Designing a minibinder against a mannose-6-phosphate isomerase type II C-terminal domain-containing protein

A histidine, touched by two binder helices at once in the starting model, marked this site on a mannose-6-phosphate isomerase type II C-terminal domain-containing protein. Around it lay a surface built mostly of strands, rich in isoleucine, valine and tyrosine.

Target sequence: MNVDSNEKVDRPWGYYINLYGDNNSGYRVKKIVVNVKGKLSLQSHDHRVEHWIIVKGEGRVIVGENCFSVGKGIHIYIPKKALHRIENIGEEDLELIETQIGDYLGEDDIIRYEDIYNRI

The starting binder had 79 residues and three helices: GLAEENKEQAKFYVEARKNPELMEKMADRMQKFFEEIGGKLFAAGKLSPEQMEAFKKLAKDMREDIKKDAKEEAEKAKQ

Predicted complex (target, then binder):
């Protein structure tokens, strides 16, 4: 995948790159890279849905009360208000494309329930 | 609905990861799905024509990356 000019944003679990959109455009697309054994916080958000497309690696996903394994080619739908999390369970970086869609996409809409990196 | 598709895809992937032809089908479905997301955003006036083309290019690039990775994994398994 070709990402031309966008700055990498480092996180304890890996990094993401903002590709398209912004907080008020009604959509935002990110590339997310999760280190081996990395795990995002369990979270929800009220004003957006998300679509995750796994491009590389193996992950374990929570969406609502469901937990399942994912790999390349899988697309995942996350409804508004649904608890969700992804964890890298493979032996290489887990790469996915996240598309956020909604009226407001600011990070203050994120509610974190479980943050092993102390960002709550 | 879309939420039910989450589980069905996970089940399909268990078989598909062993078979490059099934992975190609999976990548094709992913490309179509992502292009549909872009199409809905475009119809809602949220994408310019240039941004719609960028969405399509990303969908195609992801499809090709997935196919390439699946072929490389199959070749490694033969070694």
């Amino acid at each position: 995948m070709n990402v031309d000019s966008n700055e990498k944003v480092d996180r304890p679990w890996g990094y993401y790159i903002n590709l398209y959109g912004d907080n008020n455009s009604g959509y935002r697309v990110k590339k997310i890279v999760v280190n081996v054994k990395g795990k995002l916080s369990l979270q929800s958000h009220d004003h957006r849905v998300e679509h995750w497309i796994i491009v590389k690696g193996e992950g374990r996903v929570i969406v609502g009360e469901n937990c399942f394994s994912v790999g390349k080619g899988i697309h995942i739908y996350i409804p508004k208000k649904a608890l969700h999390r992804i964890e890298n369970i493979g032996e290489e970086d887990l790469e996915l494309i996240e598309t956020q869609i909604g009226d407001y996409l600011g990070e203050d809409d994120i509610i974190r329930y479980e943050d092993i990196y102390n960002r709550i | 609905g879309l939420a039910e598709e989450n589980k069905e895809q996970a089940k399909f992937y268990v078989e598909a990861r062993k078979n490059p032809e099934l992975m190609e089908k999976m990548a094709d479905r992913m490309q179509k799905f992502f292009e549909e997301i872009g199409g809905k955003l475009f119809a809602a006036g949220k994408l310019s024509p240039e941004q719609m083309e960028a969405f399509k290019k990303l969908a195609k690039d992801m499809r090709e990356d997935i196919k390439k990775d699946a072929k490389e994994e199959a070749e490694k398994a033969k070694q």

The histidine was the target's H75. All structures and binding effects here are model predictions, and none was measured experimentally. Each round placed two mutations in the incumbent, the best binder so far, and compared the result with it.

Round 1. Y13N and F55Y ranked far lower. In helix 1, the binder's Y13 had lain against target V70, G71, K72 and I74 and hydrogen-bonded to E58. In helix 3, its F55 had rested on target Y27 and V29. The variant could not be placed reliably. Asparagine may have been too small, or the added hydroxyl may have suited a nonpolar patch poorly.

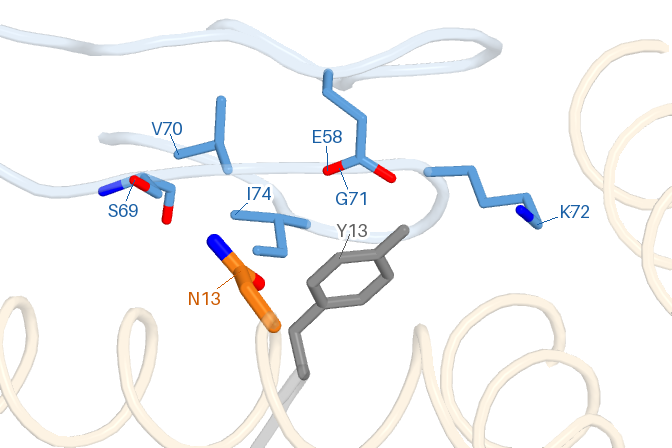
Y13N on the earlier pose near target E58, V70, K72 and I74, with the old side chain gray, the new one orange and target residues blue. Dashes in these pictures mark polar contacts in a single prediction; the discussion ignores those that don't recur across predictions.

Round 2. With Y13L and I66A, predicted binding was sharply reduced, and no dependable pose emerged. The binder's I66, in helix 3, had covered target V55, K72 and G73. Both mutations shrank side chains around target K72, so lost packing was a plausible cause.

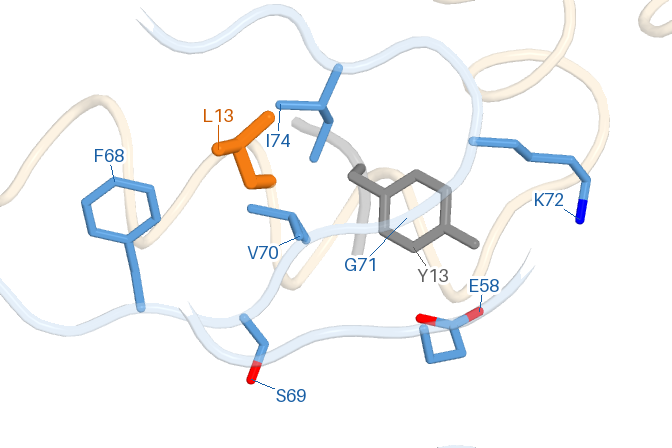
Y13L on the earlier pose, beside target E58, V70, K72 and I74.

Round 3. K7L and Q9M made the modelled interface deteriorate badly. These helix 1 positions had supplied hydrogen bonds, K7 to target N66 and Q9 to target H75, including its backbone. The binder now sat differently, with L7 on target Y20 and Y27 and M9 grazing T99 and I101. Nonpolar side chains could not make those bonds, which may have helped fix the orientation.

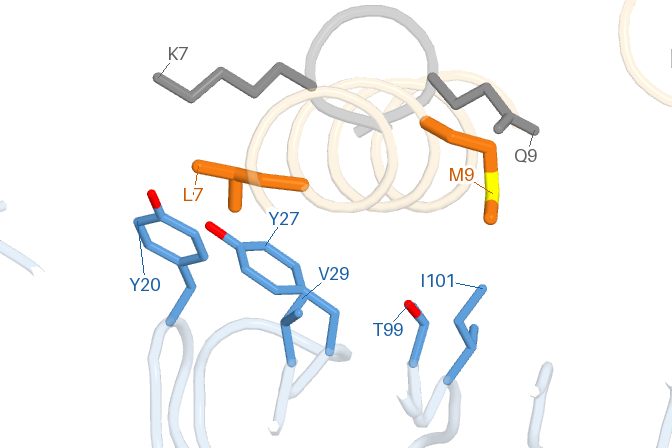
K7L and Q9M near target Y20, Y27, T99 and I101, with the old binder laid onto the new pose.

Round 4. M30K together with F55M ranked much lower. The binder's M30, in helix 2, had touched target I53, and the variant had no trustworthy pose. A charge beside isoleucine could have been costly, as could trading the rigid F55 ring for a flexible chain.

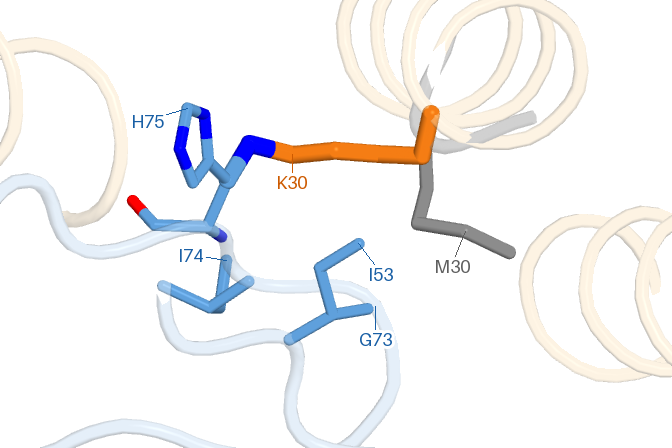
M30K near target I53, G73, I74 and H75.

Round 5. Q9N and A54K improved predicted binding, and this design became the incumbent. The shorter N9 kept the hydrogen bond to the target's H75 backbone and the contact with I74, but gave up the other H75 contacts. In helix 3, K54 stayed against target Y20 and added a backbone hydrogen bond to it, while binder L58 gained target L19 and Y20. Closer seating of helix 3 may have helped, though neither mutation was tested alone.

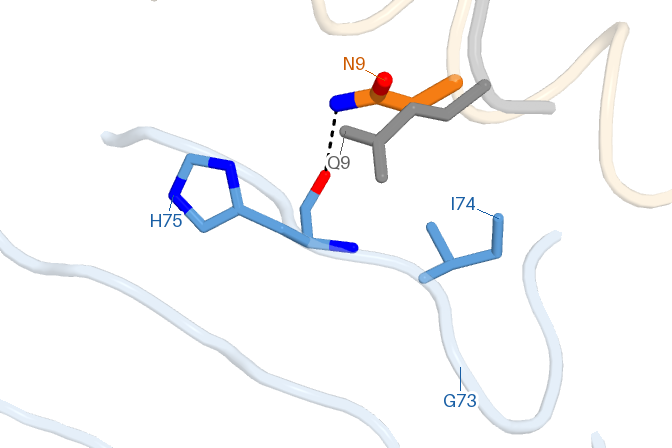
Q9N beside target G73, I74 and H75.

Round 6. Predicted binding was greatly reduced by L2F and L58D. At the start of helix 1, F2 kept target Y77 and added P79. D58 exchanged leucine's packing on target L19, Y20 and I97 for an M1 contact and a hydrogen bond to Y20. Binder F55, M62 and I66 each lost a contact too. A carboxylate in this hydrophobic patch seemed the likelier culprit.

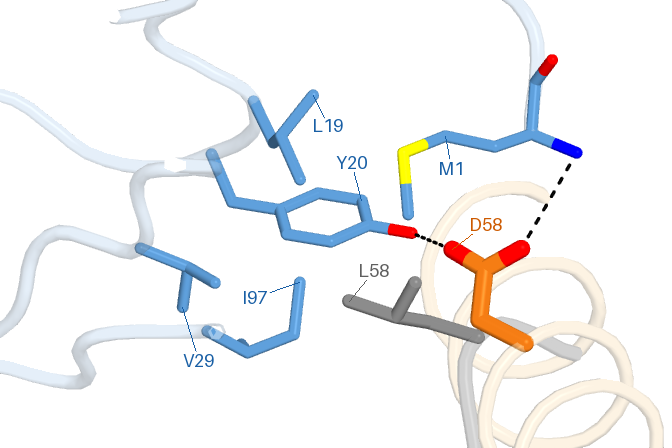
L58D among target M1, L19, Y20 and I97.

Round 7. F42L and D65A ranked higher, and both were carried into the new incumbent. Position 42, in helix 2, had no steady target contact before or after. In helix 3, D65 had pressed on target V55, which A65 only brushed. Removing a charge beside valine, or alanine's preference for helices, might have helped, but the contacts did not explain the gain.

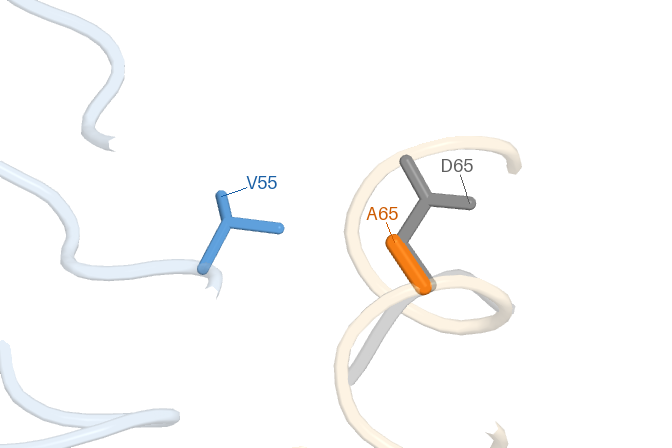
D65A next to target V55.

Round 8. L2Y and V14Q left predicted binding essentially unchanged, so the incumbent stayed. Y2 held target Y77 and reached P79. Further along helix 1, Q14 skimmed target S69, where valine had made no lasting contact. These peripheral additions apparently offered little.

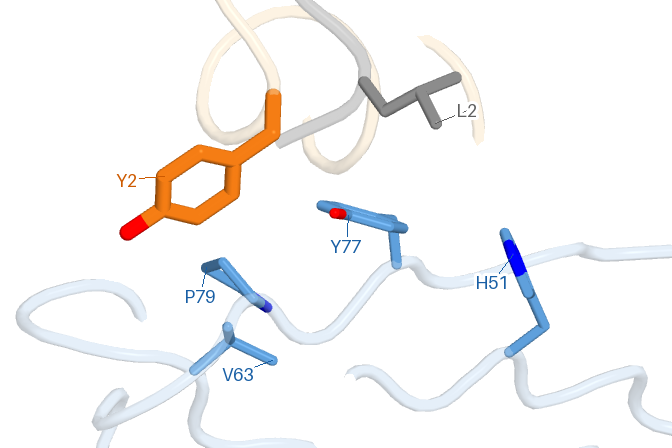
L2Y near target Y77 and P79.

Round 9. The modelled interface deteriorated with F33A and A65D. The binder's F33, in helix 2, had lain against target H51 and H75, whereas alanine scarcely reached H75. The restored D65 only grazed target V55, and binder K54 lost its bond to target Y20. Uncovering the histidines probably hurt, though the returning charge may have contributed.

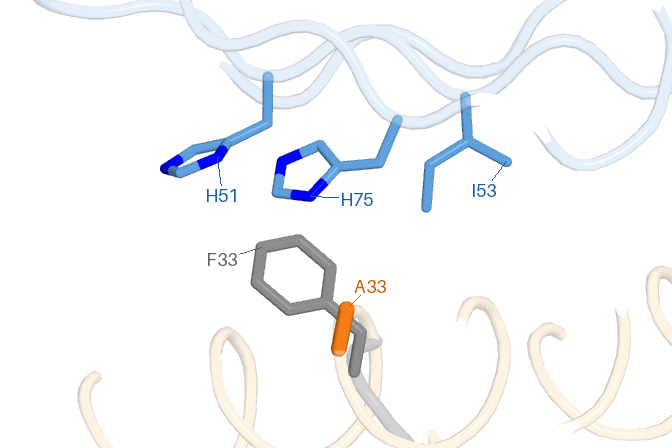
F33A beside target H51, I53 and H75.

Round 10. L47F and M62V ranked far lower. In the loop before helix 3, F47 touched target Y27 as leucine had, but binder F55 lost that tyrosine. M62, in helix 3, had spanned target I53, V55 and I97, while valine reached only V55. Binder K7 also left target N66. Methionine's length seemed useful for bridging strands, although its effect was not isolated.

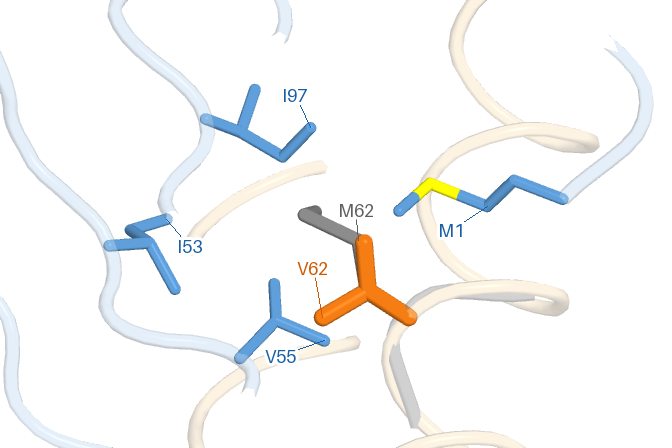
M62V near target I53, V55 and I97.

Round 11. L47T and A65Q ranked level with the incumbent and were not kept. T47 stayed on target Y27 and added a hydrogen bond to it, and Q65 settled against target V55. Binder M30 and I66, however, lost target G73. Both mutated positions appeared to tolerate neutral polar side chains, unless opposing effects cancelled.

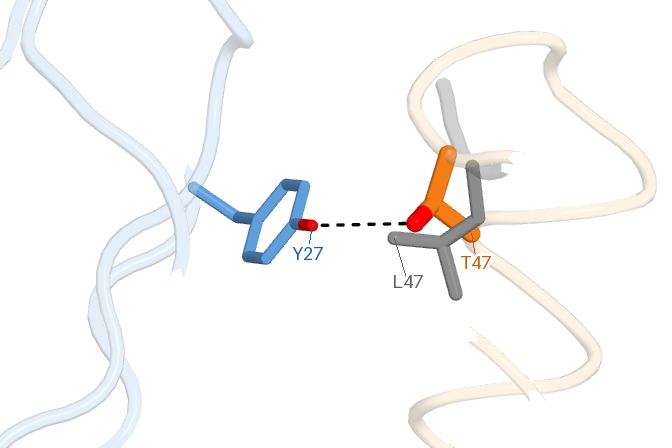
L47T beside target Y27.

Round 12. M30F and F33T reduced predicted binding. In the incumbent, M30 reached target I53, G73 and H75, but F30 kept only I53. T33 touched target I53 and H75 while losing H51, and binder K7 and N9 lost contacts as well. Moving the ring one turn along helix 2 apparently fitted the histidines less well.

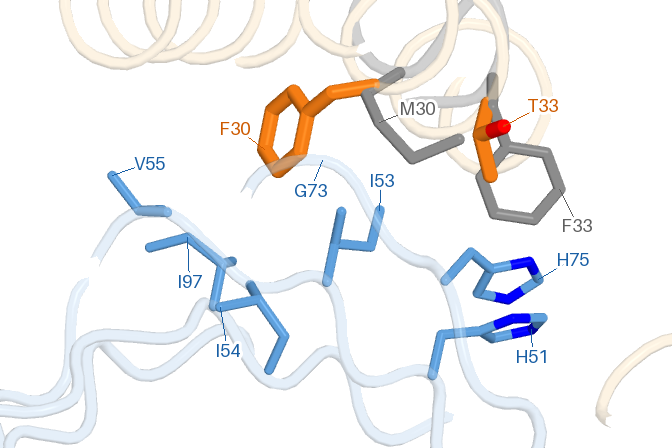
M30F and F33T near target H51, I53, G73 and H75.

Round 13. With Y13L and I66Y, the design ranked much lower and could not be posed with confidence. Leucine again replaced the ring that covered target V70, G71, K72 and I74. Failure with both a small and a large residue at binder position 66 cast suspicion on the shared Y13L, though position 66 might also have needed an intermediate size.

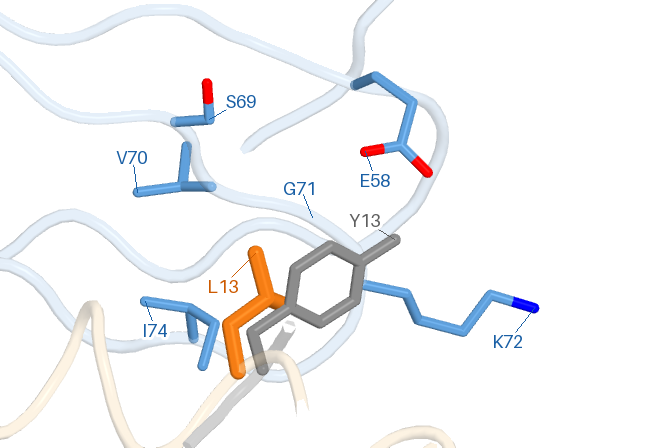
Y13L among target V70, G71, K72 and I74.

Round 14. I66T and A70L, both in helix 3, ranked lower. T66 hydrogen-bonded to the target's V55 backbone and kept K72, but no longer packed against V55 or G73. L70 touched target K72 as alanine had. Binder R17 also lost its salt bridge to target E58. The new bond seemingly did not repay these losses.

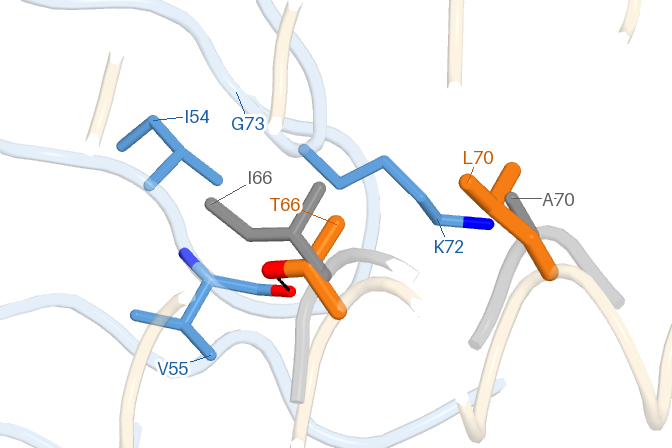
I66T and A70L near target V55, K72 and G73.

Round 15. Under F33I and L47F, the modelled interface deteriorated. I33 retained target H75 but not H51. F47 stayed on target Y27, and binder F55 again lost it, hinting that the two phenylalanines competed. Alanine, threonine and isoleucine at position 33 had each missed H51, suggesting that the ring's reach mattered beyond hydrophobicity.

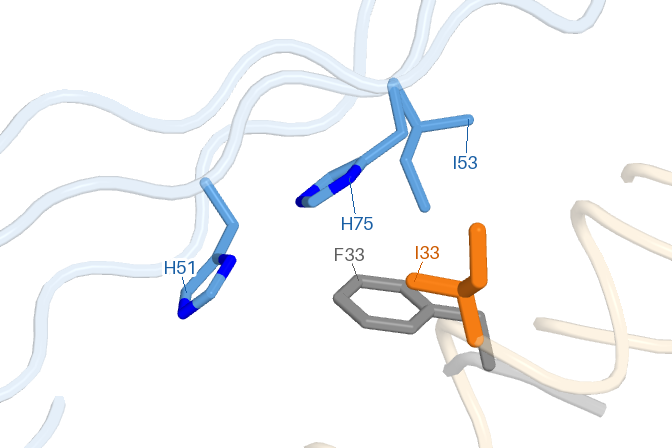
F33I beside target H51, I53 and H75.

Round 16. L47F and F55I sharply reduced predicted binding, leaving no reliable pose. The incumbent's F55 had covered target Y20, Y27 and V29. Since earlier L47F variants had kept a pose, F55I was the stronger suspect. Tyrosine and methionine there had also accompanied lost poses, consistent with a close fit for phenylalanine.

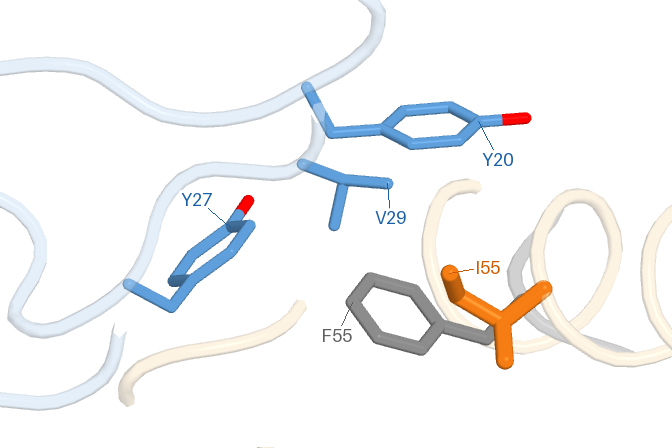
F55I among target Y20, Y27 and V29.

Round 17. L2I and K54E ranked far lower. I2 touched target Y77 and P79, like the other replacements at that position. E54 remained on target Y20 but lacked the backbone hydrogen bond. Charge reversal may have been responsible, but these modest contact changes did not explain so large a drop.

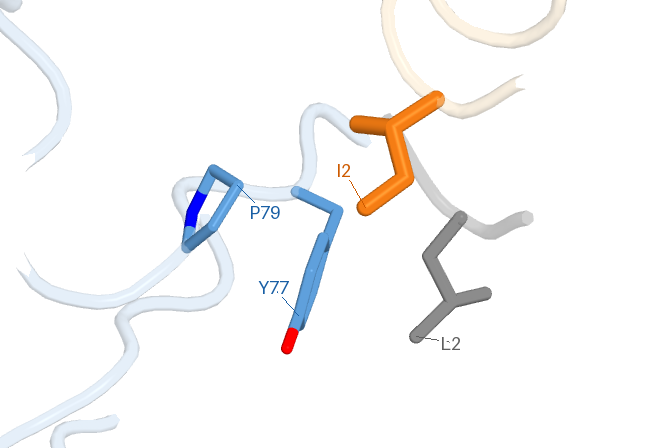
L2I near target Y77 and P79, with the old binder laid onto the new pose.

The best design overall came from round 7 and carried Q9N, F42L, A54K and D65A. It ranked far higher than the start, with a confidently predicted interface.

Final sequence: GLAEENKENAKFYVEARKNPELMEKMADRMQKFFEEIGGKLLAAGKLSPEQMEKFKKLAKDMREAIKKDAKEEAEKAKQ

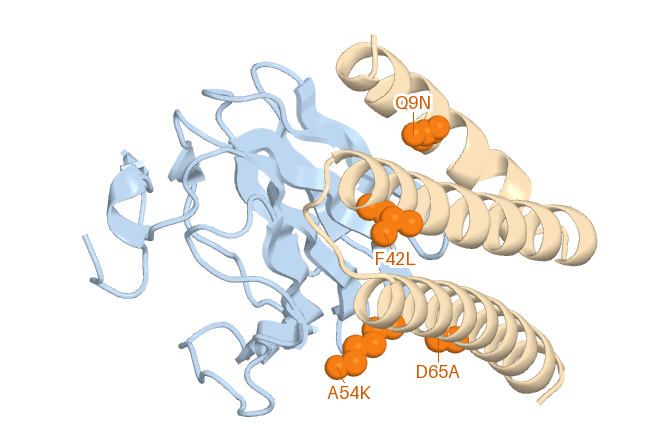
The final complex, with the target pale blue, the binder pale orange and side chains that differ from the start as orange spheres.

Because mutations came in pairs, preferences at single positions remained inferences. The predictions favored aromatic rings at three binder positions: Y13 on the target's V70 to I74 turn, F33 across target H51 and H75, and F55 on target Y20, Y27 and V29. Between them, they favored the binder's nonpolar M30, L58, M62 and I66 over the surface around target I53, V55 and I97. Polar contacts suited the edges, with binder K7 at target N66, N9 at the target's H75 backbone and K54 at target Y20.

Binder positions 2, 14, 47 and 65 tolerated some variation. The predictions argued against shrinking the rings or the nonpolar core, putting charge at 30 or 58, placing acids at 54 or perhaps 65, making both 7 and 9 hydrophobic, and adding phenylalanine at 47.